Client: The target is a helix-turn-helix transcriptional regulator from Bacteroidales, possibly just one domain of it.

Target sequence: MIREAIKNRIADLGLSQREICSYAGMRAQNLSSFLCGTRSFSMRKLSALLGILGLTVGDARHVVGKYPPAEIYLAVADRISERGLKLRELSSLCSVNESSLSLFLKGRRLLELESLERVMTALGLELVSYGRPQLL

Starting minibinder: SGFEERFAALRAEIARLGEELERLKESGASPAAIRRTRAELAKYWQKLFAEYDEYDREMRRLARRGELR

Consultant: All structures and binding effects here are computed, with nothing measured in a lab.

Client: The first step changes the binder by Ile14Glu, Arg38Glu and Leu41Phe. How does it compare with the start?

Consultant: It ranks far lower, so the start remains the reference, our best design so far. Binder Arg38, on helix 2, hydrogen-bonds to the backbone of Gln134 and Leu136 in the target's tail and rests against Leu135. Binder Leu41 also meets Gln134, which Ile14 on helix 1 only grazes. Glutamate cannot donate arginine's hydrogen bonds, a possible cause, but the variant has no reliable placement and no change can be singled out.

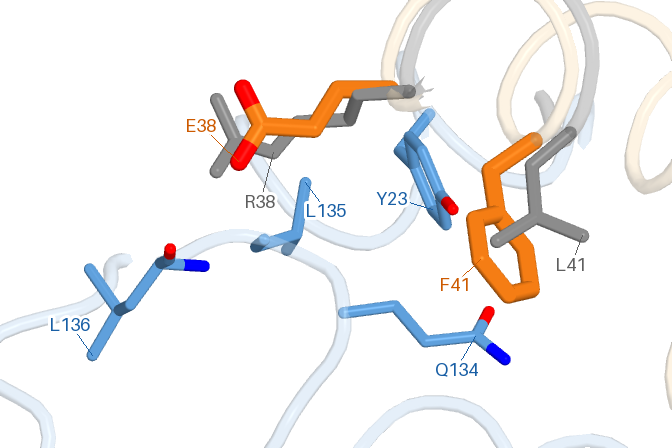
Arg38Glu and Leu41Phe overlaid on the earlier pose by target Tyr23, Gln134, Leu135 and Leu136, with old side chains gray, new ones orange and target residues blue. Dashes in these pictures mark polar contacts in a single prediction; the text counts only contacts that most of the models share.

Client: What about Asp53Arg?

Consultant: Predicted affinity falls sharply. Binder Asp53, on helix 2, forms a salt bridge with target Lys45. Arginine would put one positive charge beside another, although the variant's position is too uncertain to show this.

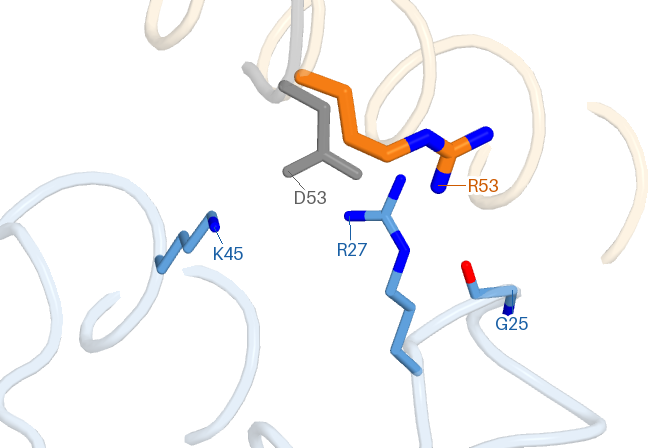
Asp53Arg overlaid on the earlier pose, with target Gly25, Arg27 and Lys45.

Client: And Phe49Lys?

Consultant: That is a much poorer predicted binder, with no settled pose. Binder Phe49, on helix 2, fills a largely nonpolar patch made by target Ala24, Met26, Ala48, Ile52 and the stem of Lys45. Lysine probably loses that fit while burying a charge.

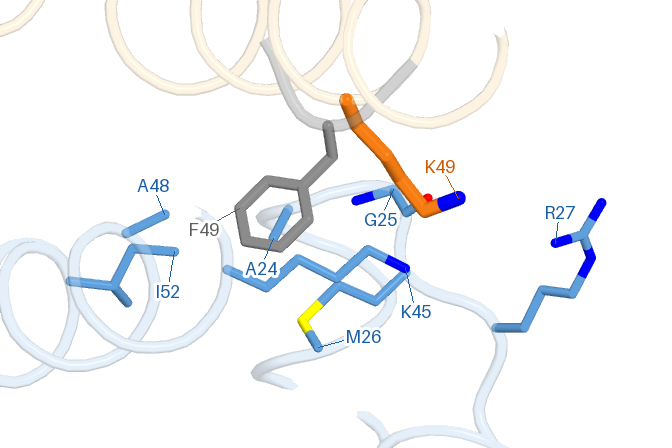
Phe49Lys overlaid on the earlier pose, with target Ala24, Met26, Lys45, Ala48 and Ile52.

Client: How does Asp53Gln fare?

Consultant: It ranks far lower, with no dependable placement. Glutamine can hydrogen-bond but cannot form the salt bridge to target Lys45. Since both neutral and positive replacements do badly, the negative charge itself seems to matter.

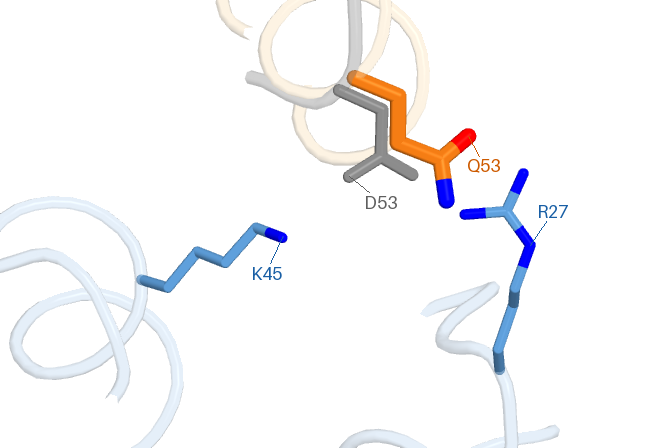
Asp53Gln overlaid on the earlier pose, with target Arg27 and Lys45.

Client: What does Phe49Leu do?

Consultant: It is predicted to weaken binding, though less than lysine does. Its contacts are uncertain. Leucine suits the greasy patch around target Met26 and Ile52, but presumably fills it less well than a broad, flat ring.

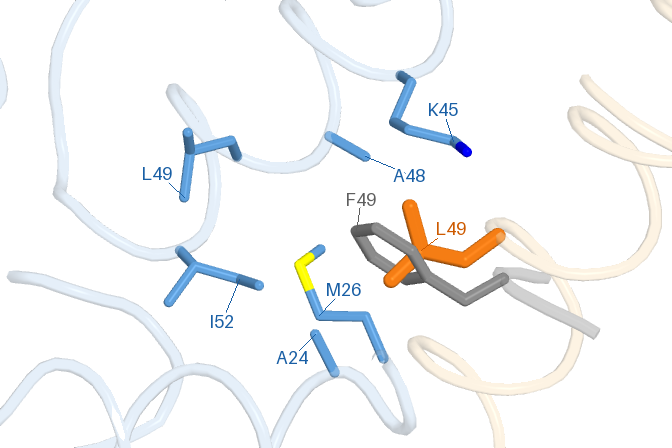
Phe49Leu with target Ala24, Met26, Lys45, Ala48, Leu49 and Ile52.

Client: Next is Tyr52Pro.

Consultant: Predicted affinity drops steeply, and no trustworthy pose emerges. Binder Tyr52 lies against target Arg44 and Lys45. Proline removes that ring and lacks the backbone NH a helix relies on, so it may distort helix 2 as well.

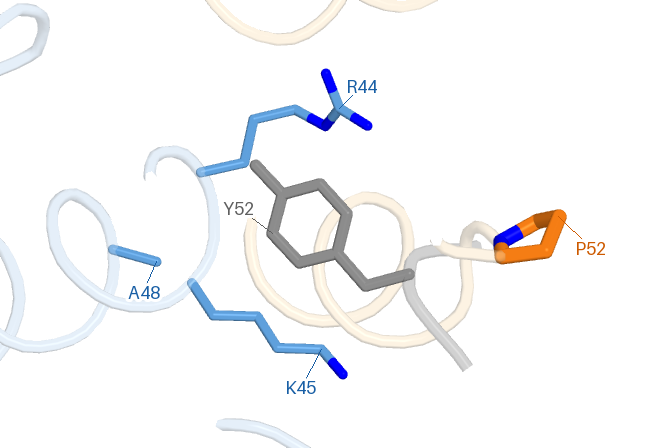
Tyr52Pro with target Arg44, Lys45 and Ala48.

Client: And Lys47Leu?

Consultant: The ranking is essentially unchanged. Although this position is on helix 2, neither side chain keeps in contact with the target, which likely explains the indifference. The start is still the reference.

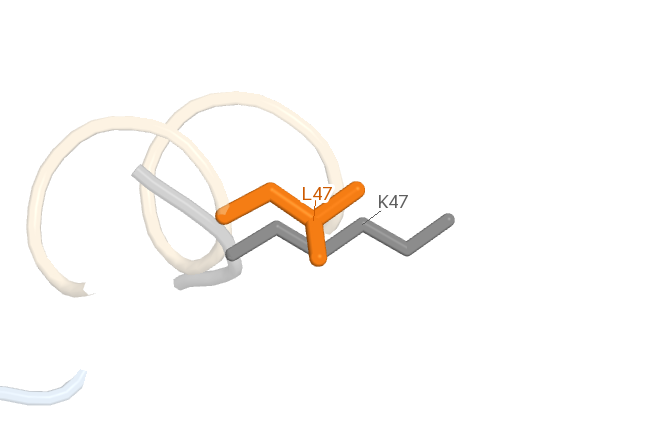
Lys47Leu, with no target residue near enough to draw.

Client: What happens with Leu21Phe?

Consultant: It ranks higher and becomes the reference. On helix 1, binder Leu21 leans on target Gln134, whereas phenylalanine meets Pro133. Aromatic rings stack well on proline, which may outweigh two losses: binder Arg38's hydrogen bond to target Gln134, and binder Tyr52's contact with target Lys45.

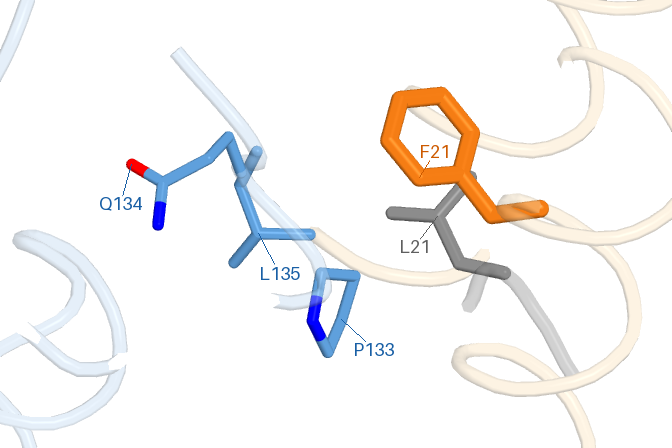
Leu21Phe with target Pro133, Gln134 and Leu135.

Client: How about Ala42Met?

Consultant: This is predicted to weaken binding greatly, and it is dropped. Binder Ala42, on helix 2, sits against target Tyr23. The variant cannot be placed with confidence, but I suspect there is room only for a small side chain.

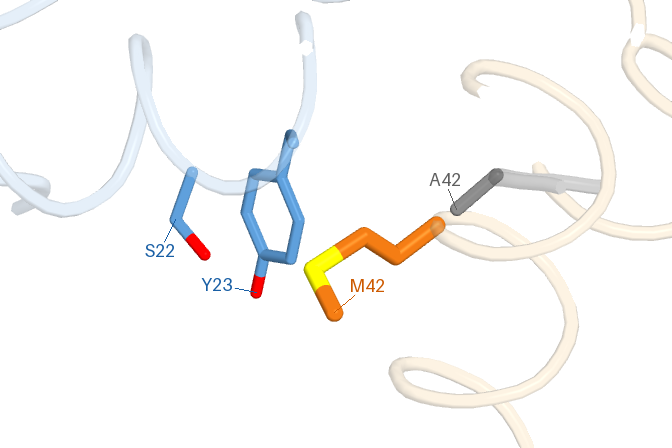
Ala42Met with target Ser22 and Tyr23.

Client: The next step combines Lys25Arg, Leu48Phe and Tyr52Asp.

Consultant: Together they make a better predicted binder, our new reference. On helix 1, Lys25 by now only brushes target Gln134. Arginine hydrogen-bonds to the backbone of target Pro133 and Leu136, and lies against Arg132 despite their like charges. On helix 2, Leu48 has no lasting contact, while phenylalanine covers target Arg44 and Ala48.

Binder Tyr52 gives up those same two partners and a hydrogen bond to target Glu71, and aspartate forms salt bridges with target Arg44 and Lys45. Binder Asp56 also gains a bridge to target Lys45. The new ring may take over the packing while the acid matches the positive charges, but the credit belongs to the set.

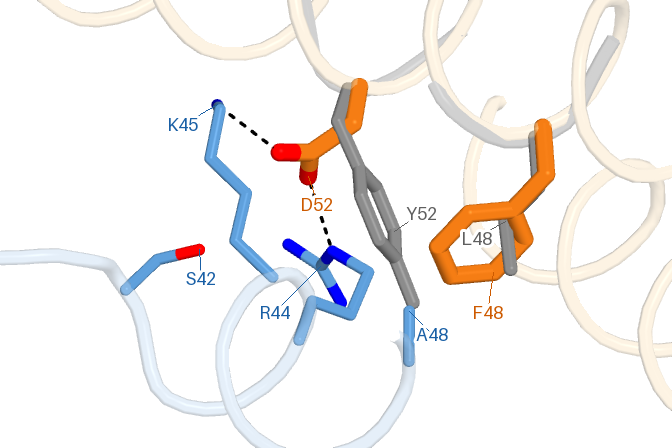
Tyr52Asp and Leu48Phe, with the old binder overlaid on the new pose, by target Ser42, Arg44, Lys45 and Ala48.

Client: What about Arg38Val, Trp45Tyr and Gln46Ile together?

Consultant: That variant ranks far lower and is set aside. All three sit on helix 2. In the reference, Arg38 touches target Leu135, and Gln46 shares a backbone hydrogen bond with target Ala24. Binder Trp45 nestles among target Tyr23, Ala24, Ala48 and Ile52 and hydrogen-bonds to Gln134. Valine and isoleucine are nonpolar and less comfortable in helices, but the new pose is unreliable and this step cannot apportion blame.

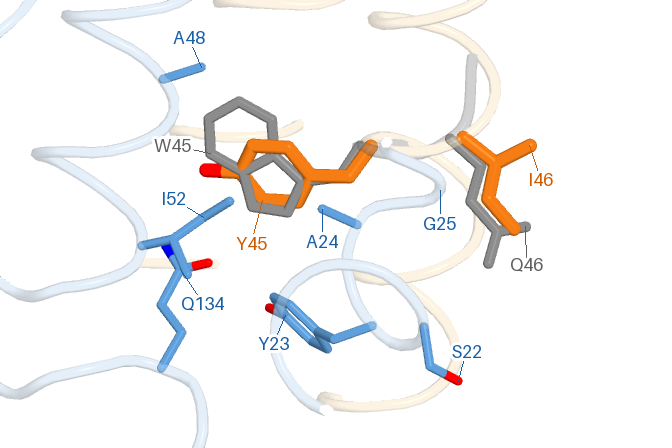
Trp45Tyr and Gln46Ile overlaid on the earlier pose, with target Tyr23, Ala24, Ala48, Ile52 and Gln134.

Client: And Trp45Tyr alone?

Consultant: Predicted affinity rises, making this the reference. Tyrosine keeps the contacts with target Tyr23, Ala48 and Ile52 and the hydrogen bond to Gln134, and now packs against Gln134 instead of Ala24. Binder Asp52 gains a hydrogen bond to target Ser42, while binder Gln46 loses its backbone bond to target Ala24. The smaller ring may seat more easily. The previous loss therefore points to the other two changes, or to the combination.

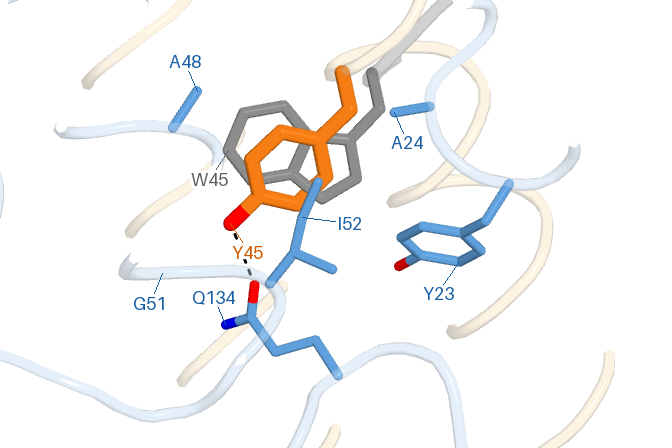
Trp45Tyr with target Tyr23, Ala24, Ala48, Gly51, Ile52 and Gln134.

Client: What does Phe7Ile do?

Consultant: It is predicted to strengthen binding and is carried forward. On helix 1, Phe7 rests on target Arg44, which isoleucine hardly reaches, so the local contact does not explain the gain. Elsewhere, binder Arg11 comes onto target Arg44, and binder Phe21 gains packing with target Arg132 and Pro133, while binder Glu22 stops packing against target Arg132. Less bulk may let the helix settle differently.

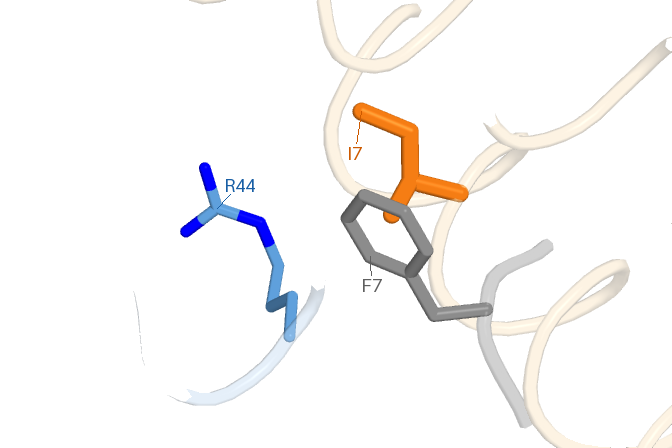
Phe7Ile with target Arg44.

Client: And Glu22Asp?

Consultant: It ranks lower, so glutamate stays. Binder Glu22, on helix 1, touches target Gly131 and hydrogen-bonds to the backbone of Arg132. Aspartate scarcely reaches Arg132, and the contacts just gained by binder Arg11 and Phe21 vanish. With the charge unchanged, length looks important.

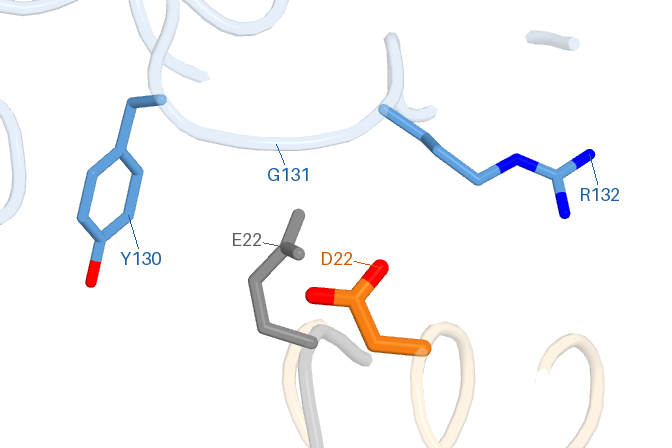
Glu22Asp with target Tyr130, Gly131 and Arg132.

Client: How does Phe21Tyr compare?

Consultant: It is a poorer predicted binder, so phenylalanine is kept. Binder Phe21 spans target Arg132, Pro133 and Gln134. Tyrosine retains only Gln134 and hydrogen-bonds to the backbone of Leu136, while binder Glu22 gains a salt bridge to target Arg132. Those polar gains apparently fail to repay the lost packing.

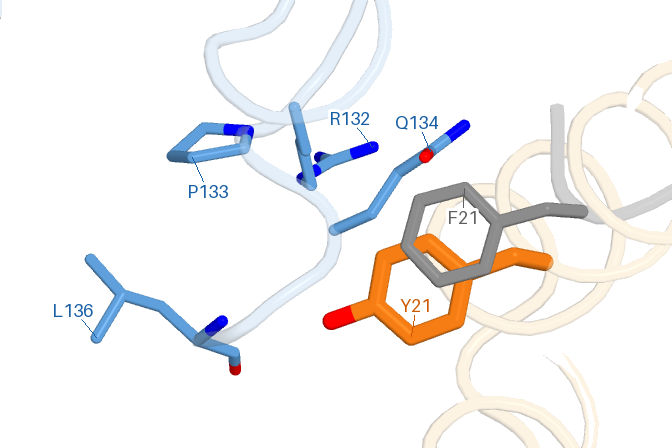
Phe21Tyr with target Arg132, Pro133, Gln134 and Leu136.

Client: What about Gln46Ala?

Consultant: Predicted affinity falls a long way, so glutamine stays. In the current reference, binder Gln46 hydrogen-bonds to the backbone of target Tyr23, lies over Ala24 and Gly25 at a helix end, and again has its backbone bond to Ala24. Alanine keeps only that last bond. Binder Arg11 and Phe21 also lose packing, despite new contacts from binder Phe3 and Phe49. The side chain seems to anchor the wider interface.

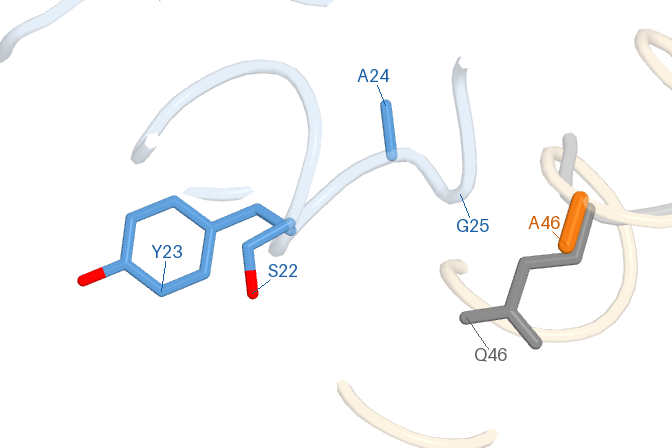
Gln46Ala with target Ser22, Tyr23, Ala24 and Gly25.

Client: And Leu41Tyr, Gln46Ile and Phe49Leu together?

Consultant: They rank far lower, with no credible pose. Tyrosine adds bulk where binder Leu41 meets target Gln134, isoleucine cannot make glutamine's side-chain bond to target Tyr23, and leucine replaces the ring beside target Met26. Phe49Leu alone hurt the starting design, but each change's share here is unknown.

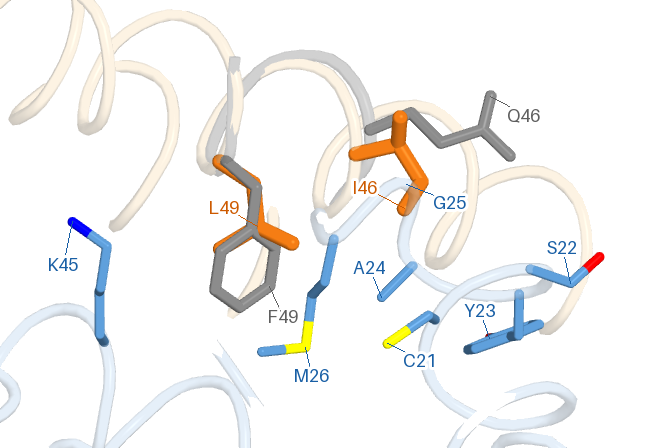
Phe49Leu and Gln46Ile overlaid on the earlier pose, with target Tyr23, Ala24, Gly25, Met26 and Lys45.

Client: Which design is best overall?

Consultant: The one carrying Phe7Ile, Leu21Phe, Lys25Arg, Trp45Tyr, Leu48Phe and Tyr52Asp. It ranks far above the start, and its interface is modelled with confidence.

Final sequence: SGFEERIAALRAEIARLGEEFERLRESGASPAAIRRTRAELAKYYQKFFAEDDEYDREMRRLARRGELR

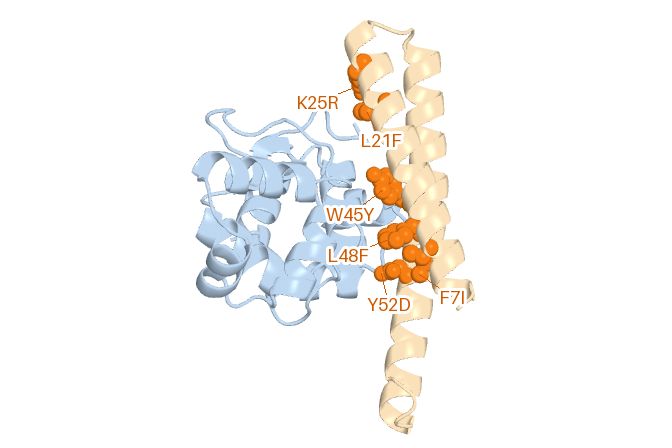
The whole final complex, target pale blue and binder pale orange, with side chains that differ from the start as orange spheres.

Client: What does this target want from a binder?

Consultant: The predictions favor aromatic rings on helix 2, Tyr45 and Phe49, over the nonpolar patch around target Ala24, Met26, Ala48 and Ile52. Beside them, they favor a small residue at binder position 42 against target Tyr23, and glutamine at 46 to bond with its backbone.

Target Arg44 and Lys45 call for acids. The case is clearest for binder Asp53, with Asp52 and Asp56 adding salt bridges. Along the target's tail, the predictions favor binder Phe21 for packing and the reach of Glu22, while binder Arg25 and Arg38 donate backbone hydrogen bonds. Isoleucine is preferred to phenylalanine at binder position 7. Support for Arg25, Arg38, Phe48 and Asp52 comes only from combined changes.

In the binder, the predictions argue against losing the charge at 53 or the ring at 49, adding bulk at 42, shortening 22 or 46, adding a hydroxyl at 21, and putting proline into helix 2.